Side-chain requirements for a nanobody against a phage GP46 family protein

The site on this phage GP46 family protein posed a problem of mixed chemistry. Its strands exposed leucine and valine beside charged glutamates, with helical residues and polar loops nearby. A binder had to cover the nonpolar surface without leaving the polar groups short of partners.

Target sequence: MDAGINPLSGDLTGQRITTLANAIYLRLTVPLGSWWADTSLGSRLHELRRSKDLIRIGTLAKQYAASALQPLLDDGRASAISITVEQPHDGRLLLLIEVTDSKGDVQVFQHPVQVI

Starting nanobody: EVQLLESGGGEVQPGGSLRLSCAASGFTDSRLSMHWYRQAPGKQREWVSTIFSSGITYYASSVKGRFTISRDNAKNTLYLQMSSLRAEDTAVYYCAKPASPSFYGPSLTYWGQGTLVTVKP

A model of the two together, with the target as the first chain:
């Protein structure tokens, strides 16, 4: 992520990705505290890289993702968010994210988290 | 070489059932999710259903309760059991699998050629 780019301002790929999908991607990808325009944007998921606590890593990943996405529930862009964690494989775990938007439409996402 | 091949489409009366299959081959990462999309004539491609390798499933509201997604990991095959079919289900159905562990919509996915489902009036 380049500094100085507002991660909430648009479709980064030029494809039919929704504004909600962009917001979720950026909130999970940006390290919490690293975005100069809004230090509350992002997640702690990057802290799980090279974690030695393999028993807790799935629980922490779920907690960190839920915290990062909570503002979408608070401002009403999402009415529900469900996060499920798949166990690590090949040095990554997968977050399975189901989001119900303000219109009641459901979207699903898969987000990898490096843990080795 | 990565390939996705759909089959099982056809013509059916309203209220009928069909089972779609998608054979996947050439993938090095079998953990990734698999998806069904559909595209009606003159409309944008829309998401129908997703299944993760763990067996967790999700559905678009328009098909929930009528369609069932499943996968056979041993055969590397994705299925869509469609029941209570309606005219608005008429579309080309596509199987999709992400090219990477990150999935935020249909970009960077592999697609099959599609299989046509027609629900007669």
């Amino acid at each position: 992520m380049d500094a100085g780019i507002n991660p909430l301002s648009g479709d980064l790929t030029g494809q039919r990705i929704t504004t909600l999908a962009n917001a979720i991607y950026l909130r999970l990808t940006v390290p919490l505290g690293s975005w100069w325009a809004d230090t509350s944007l992002g997640s702690r998921l990057h802290e799980l890289r090279r974690s030695k606590d393999l028993i807790r890593i799935g629980t922490l990943a779920k907690q960190y993702a839920a915290s990062a996405l909570q503002p979408l529930l608070d401002d009403g862009r999402a009415s529900a968010i469900s996060i499920t964690v798949e166990q690590p494989h090949d040095g990554r775990l997968l977050l399975l994210i189901e989001v119900t938007d303000s219109k009641g439409d459901v979207q699903v996402f898969q987000h990898p988290v490096q843990v080795i | 070489e990565v390939q996705l091949l759909e089959s099982g489409g056809g013509e059916v009366q309203p209220g009928g059932s069909l089972r779609l299959s998608c054979a996947a081959s050439g993938f090095t990462d079998s953990r990734l999710s698999m998806h069904w999309y559909r595209q009606a004539p003159g409309k944008q491609r829309e998401w129908v259903s997703t299944i993760f390798s763990s067996g967790i499933t999700y559905y678009a509201s328009s098909v929930k309760g009528r369609f069932t997604i499943s996968r056979d990991n041993a055969k590397n095959t994705l299925y869509l059991q469609m029941s209570s079919l309606r005219a608005e289900d008429t579309a080309v159905y596509y199987c999709a699998k992400p090219a990477s562990p990150s999935f935020y919509g249909p970009s960077l996915t592999y697609w099959g050629q599609g299989t046509l489902v027609t629900v007669k009036p």

All structures and binding effects described here were computed predictions, plausible perhaps, but never measured.

In the starting design, the binder's CDR2 lay across the strands at target E86, L96 and V108, while CDR3 ran along target Q110 to P112 and reached helical target Y25. Each variant carried edits to the binder and was compared with the reference, the best design up to that point.

1. F52N with Y58H was predicted to bind far worse. Binder F52 had rested on target L96 and Q110, and binder Y58 on target E98 and V108. The variant could not be placed reliably. Lost nonpolar coverage was a plausible cause, although the two edits could not be separated.

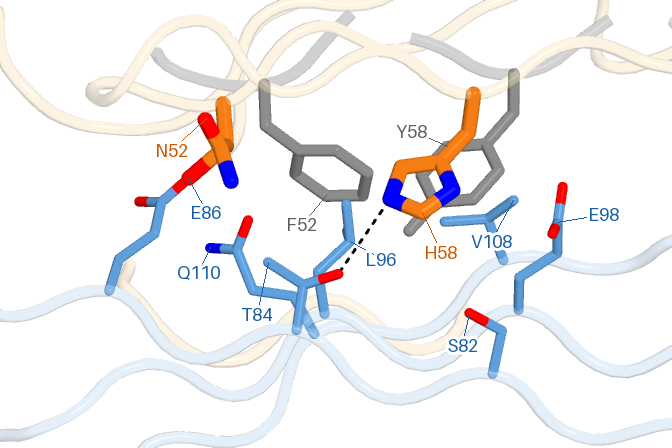
F52N and Y58H near target L96, E98, V108 and Q110, with old side chains gray, new ones orange and target residues blue. Only one of the repeated predictions is pictured each time, with dashes for its possible hydrogen bonds; the discussion ignores those that don't recur across predictions.

2. With S54F and F103S made, the nanobody was expected to bind far worse. Binder S54 had hydrogen-bonded to target E86, and binder F103 had lain against target Q110, backbone paired with backbone. No dependable complex emerged, perhaps because a ring displaced a polar partner at one position while packing was lost at the other.

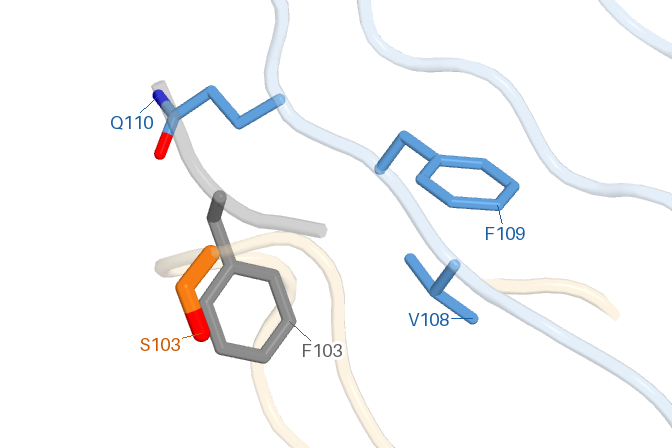
F103S beside target V108, F109 and Q110.

3. L32N, S33L, S53N and F103E were tried; modelled binding dropped steeply. Binder L32 and S33 had only grazed target Q110, while binder S53 had hydrogen-bonded to target E86. Replacing the binder's F103 ring with a carboxylate may have been costly, but the new contacts were too uncertain to tell.

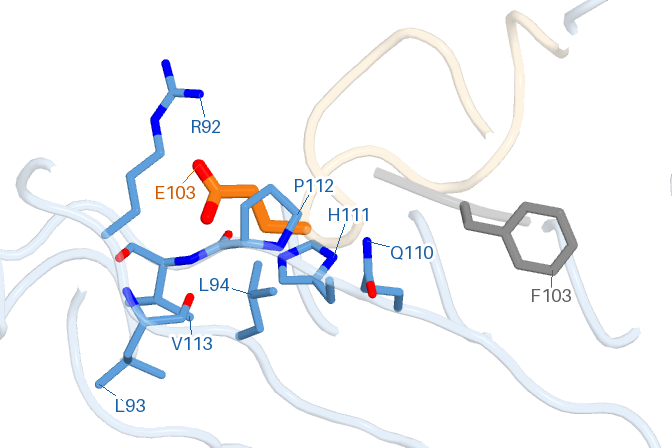
F103E, laid onto the reference pose, near target R92, L94, Q110 and P112.

4. For F52N with Y104M, the prediction was far weaker binding. Binder Y104 had nestled among target A21, I24, Y25, F109 and H111, hydrogen-bonding to the last. Methionine offered neither ring nor hydroxyl, and with binder F52 also gone, the nanobody found no settled position.

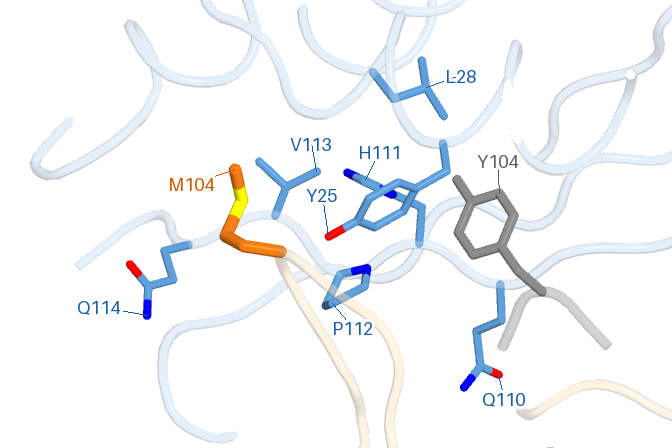
Y104M, superimposed on the reference pose, near target Y25, L28 and H111.

5. Given S54H and Y58F, the nanobody was expected to bind about equally well. Binder H54 still hydrogen-bonded to target E86 and also touched target L96, although the backbone bond was lost. Binder F58 kept target E98 but left V108. These small exchanges may have cancelled, and neither edit was retained.

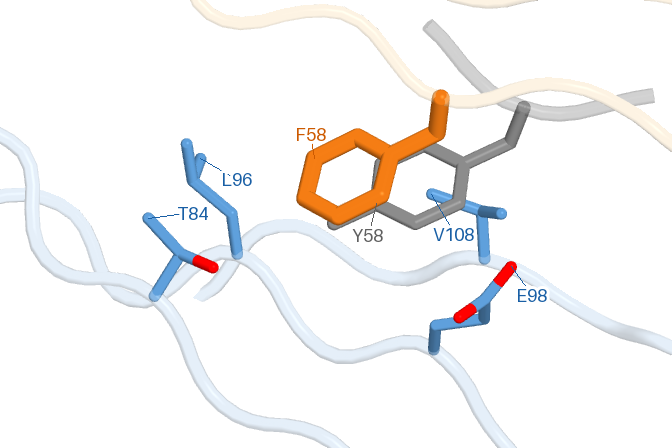
Y58F beside target T84, L96, E98 and V108.

6. F52M and Y104L were tried; computed binding fell sharply. Both replacements were hydrophobic, yet no convincing arrangement resulted. This suggested that greasiness alone could not replace a broad ring at one or both of the patches around target L96 and Y25.

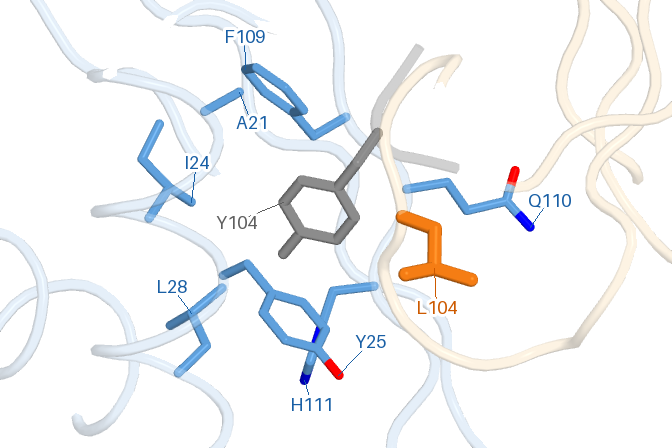
Y104L among target A21, I24, Y25, F109 and H111.

7. R31S, F52Y, S102T and F103A together were predicted to be far worse. The original binder residues had touched target H89 and L94, L96 and Q110, P112, and Q110, respectively. The variant's placement was unresolved, so the smaller side chains at binder 31 and 103 were only candidate causes.

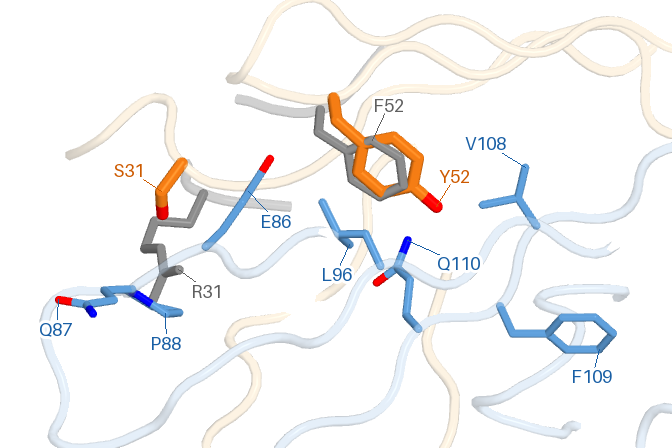
F52Y and R31S near target E86, P88, L96 and Q110.

8. With L32S, I56V, P101F and S107T, the nanobody was expected to bind much less well. Binder I56 had covered target T84 and L96, and binder P101 had met target Q110 and P112. A bulky ring in place of proline might have disturbed CDR3, but there was no trustworthy structure to confirm it.

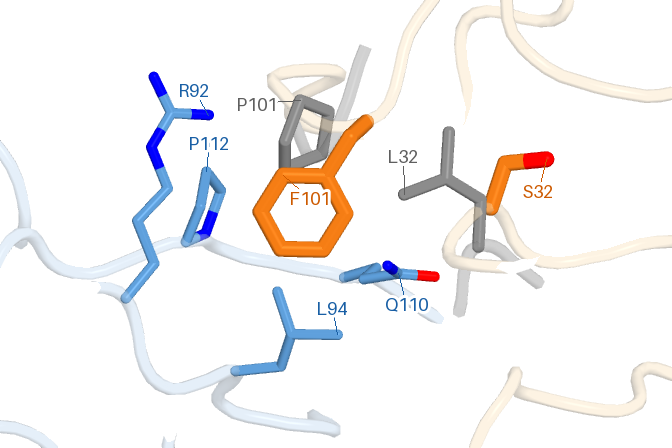
P101F and L32S near target R92, L94, Q110 and P112.

9. R31Y, P101S, S102L and S107T were tried; predicted binding rose. Binder Y31 lay on target P88 instead of H89 and L94, and binder S101 added a hydrogen bond to target R92. Binder L102 spanned target Y25 and P112, plausibly burying more nonpolar surface than serine had, while binder T107 made no lasting contact. Binder F103 gained target F109, although CDR2 lost some bonding to target E86 and its contact with target T84. All four edits passed into the new reference.

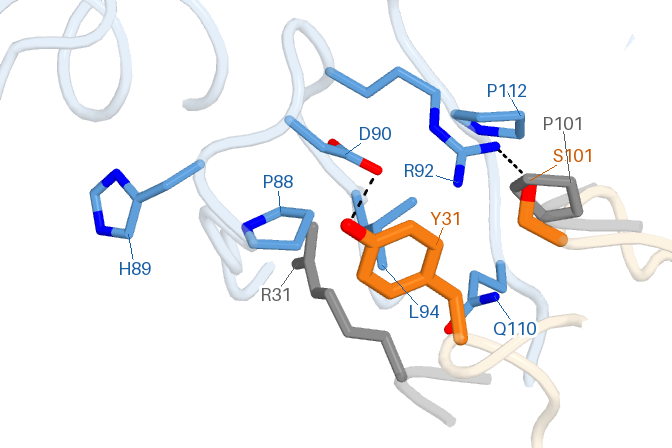
R31Y and P101S near target P88, H89, R92 and Q110.

10. For Y31W, S54N, S101Q and L102N, the forecast was far poorer binding. The edits altered binder residues facing target P88, E86, R92 and Y25, and left no clear binding mode. Polar asparagine seemed ill suited to leucine's place between target Y25 and P112, though any edit could have contributed.

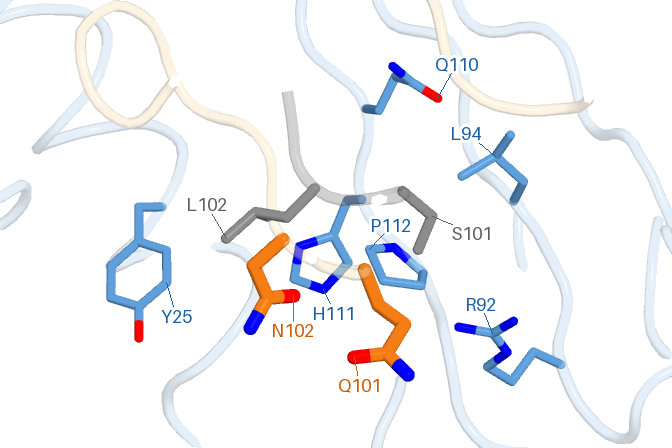
S101Q and L102N near target Y25, R92, Q110 and P112.

11. Once Y58N and L102H were made, the nanobody was expected to bind far worse. One edit removed the ring over target E98 and V108, and the other replaced the leucine against target Y25 and P112. Both increased polarity, which might explain why no reliable complex was obtained.

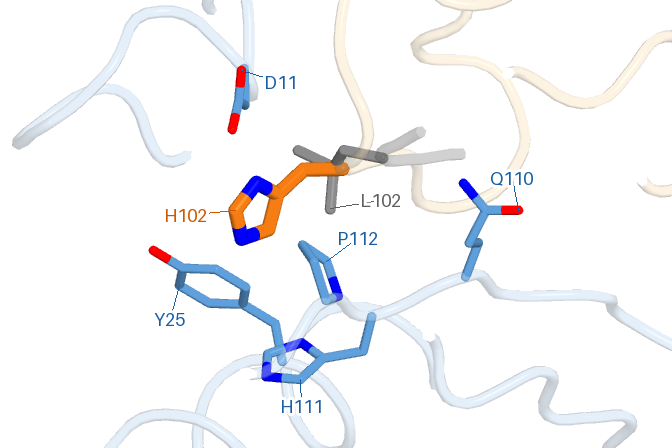
L102H near target D11, Y25, H111 and P112.

12. I56V, S101D, L102I and Y104W were tried; modelled binding fell heavily. The new geometry was uncertain. Tryptophan may have been too large for the space binder Y104 occupied by target Y25 and H111, or aspartate may have been unwelcome near the loop bearing target D90.

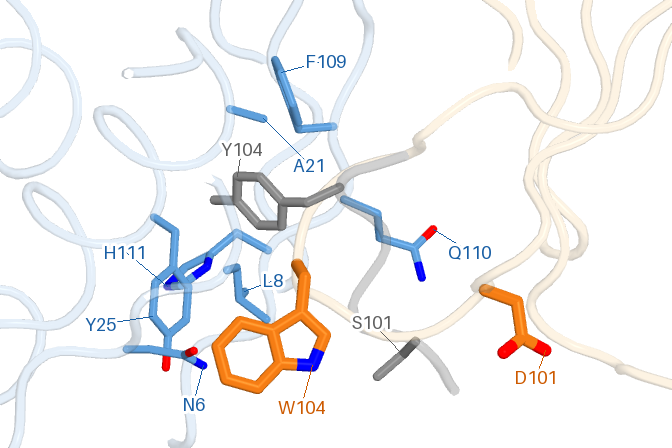
Y104W and S101D with target A21, Y25, F109, Q110 and H111.

13. S101R with F103R was predicted to be far worse. Binder S101 had hydrogen-bonded to target R92, and binder F103 had covered target V108 and F109, a nonpolar surface unlikely to suit a charge. Without a credible placement, neither arginine could be blamed individually.

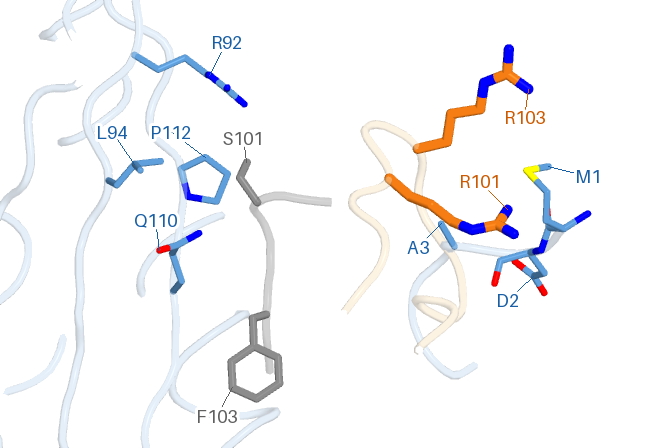
S101R and F103R, laid onto the reference pose, near target R92, L94, Q110 and P112.

14. With Y31R, S101P, L102G and L108D, the nanobody was expected to bind worse. Binder R31 returned to target H89 and L94, binder P101 lacked serine's hydrogen bond to target R92, and binder D108 touched target L8 and S9. Binder G102 gave up target Y25, and binder Y104 lost target A21 and I24. Looser helical packing may have outweighed the contacts gained.

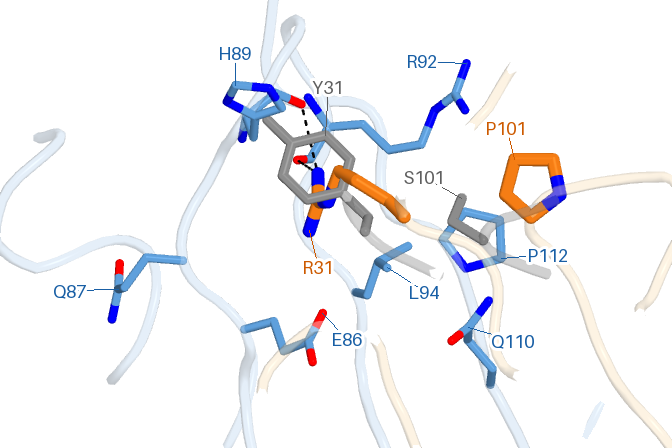
Y31R and S101P near target H89, R92, L94 and P112.

15. Y31F and Y58H were tried; predicted binding held roughly steady. Binder F31 sat on target P88 as tyrosine had, suggesting that the hydroxyl mattered little. Binder H58 kept target E98 and V108 and added a hydrogen bond to the glutamate. This cast suspicion on F52N in variant 1, but the reference was unchanged.

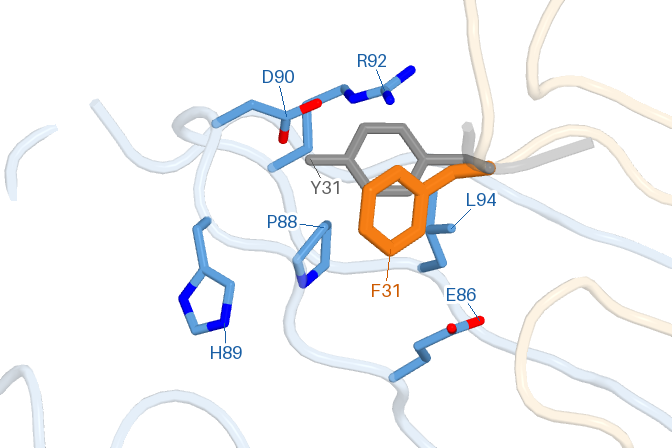
Y31F near target P88, H89 and L94.

16. For Y58H, S101P, L102F and F103L, the prediction was much weaker binding. Binder H58 again bonded to target E98, binder F102 covered target Y25, H111 and P112, and binder L103 kept its backbone pairing with target Q110. Binder 101 lost its bond to target R92, binder I56 left target L96, and binder Y104 no longer pressed against target H111. These modest changes did not readily explain so large a decline.

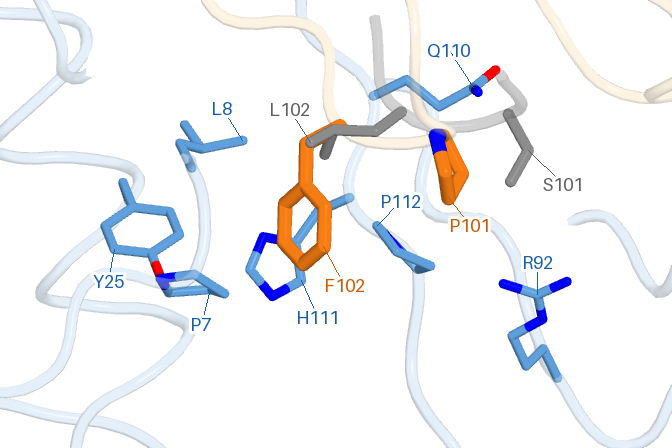
L102F and S101P near target Y25, R92, H111 and P112.

17. Given T50S and Y104F, the nanobody was expected to bind far worse. Binder T50 had no persistent contact in the reference, whereas binder Y104 hydrogen-bonded to target H111. The missing tyrosine hydroxyl was therefore the likelier reason that no firm placement emerged, although an indirect effect of T50S remained possible.

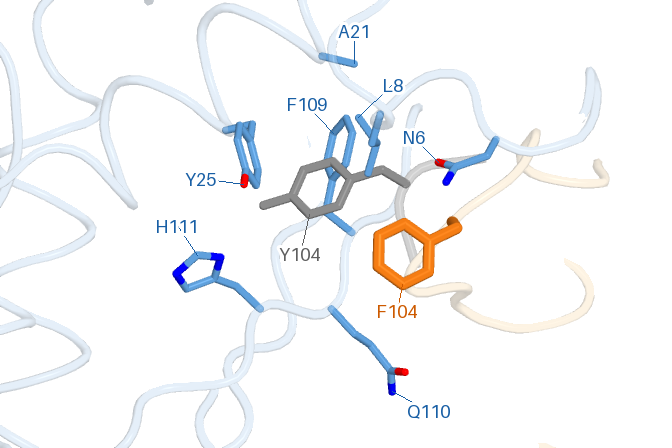
Y104F among target A21, Y25, F109 and H111.

18. Y58H and S101R were tried; computed binding improved. Binder R101 exchanged serine's bond to target R92 for a salt bridge with target D90, and lay along target L94 and P112 while keeping the backbone bond to target Q110. Binder H58 hydrogen-bonded to target E98, and binder S53 regained target E86. Since Y58H had appeared in a neutral pair, arginine was the probable contributor, which also pointed to F103R in variant 13. Both edits entered the reference.

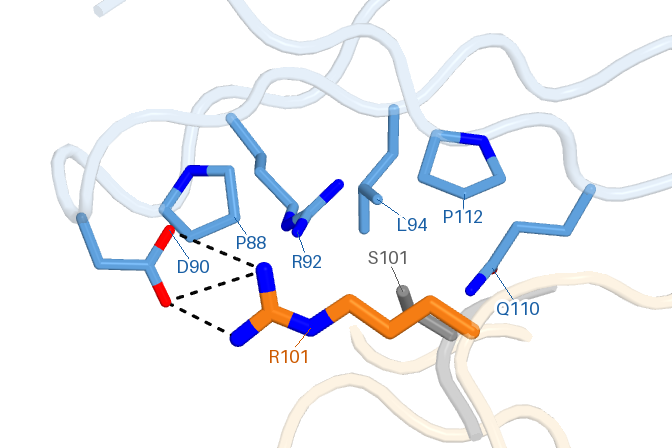
S101R near target D90, R92, L94 and P112.

19. Y31R with I56S was predicted to be far worse. Binder Y31 had engaged target P88, L94 and Q110, and binder I56 had touched target T84; neither replacement held a consistent contact. The nanobody shifted, and binder H58 lost its hydrogen bond to target E98. Arginine had made contacts at binder 31 earlier, so the penalty may have reflected I56S or the changed surroundings.

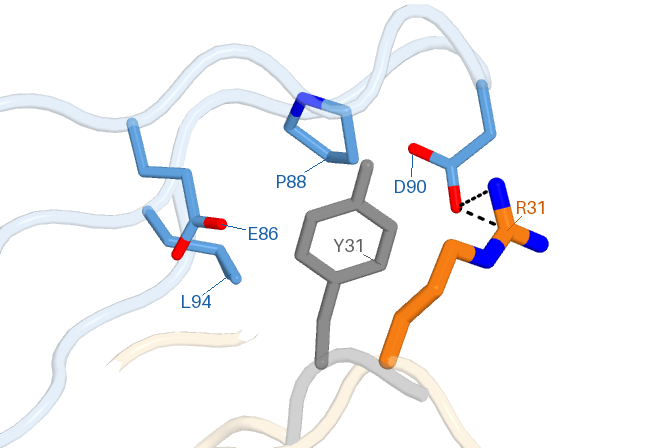
Y31R near target E86, P88, D90 and L94.

The best design overall was variant 18, which differed from the start by R31Y, Y58H, P101R, S102L and S107T. It was predicted to bind far better than the starting nanobody, and its interface was modelled with confidence.

Final sequence: EVQLLESGGGEVQPGGSLRLSCAASGFTDSYLSMHWYRQAPGKQREWVSTIFSSGITHYASSVKGRFTISRDNAKNTLYLQMSSLRAEDTAVYYCAKPASRLFYGPTLTYWGQGTLVTVKP

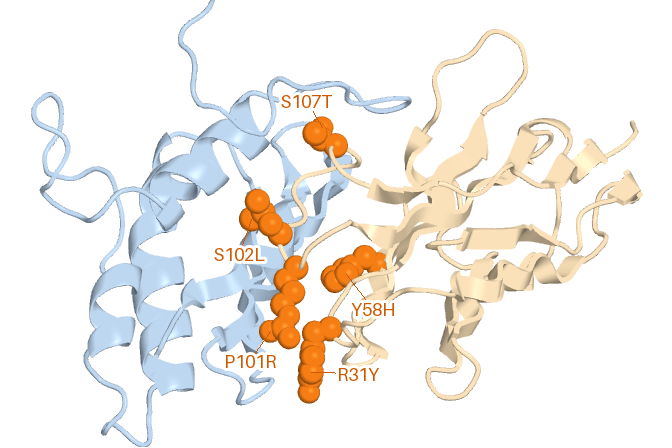
The whole final complex, with the target pale blue, the binder pale orange and side chains differing from the start as orange spheres.

Taken together, the predictions favored an aromatic core flanked by matched polar contacts. Binder F52 covered target L96 and V108 to Q110, assisted at target V108 by binder W47 and T50. Binder F103 paired its backbone with target Q110, and binder Y104 set its ring against target I24, Y25 and F109 while hydrogen-bonding to target H111. Every variant that altered binder F52, F103 or Y104 fared far worse, although none changed one alone.

Around that core, the predictions favored tyrosine or phenylalanine at binder 31 for target P88, leucine at binder 102 for target Y25 and P112, and arginine at binder 101 for target D90. They also favored hydrogen-bond donors at binder 53 and 54 near target E86, isoleucine at binder 56, and a ring at binder 58, where histidine could bond to target E98. Subject to the same caution about combined edits, they argued against removing core rings or the binder's Y104 hydroxyl, placing charge at binder 103, making binder 102 polar, and shortening binder 56.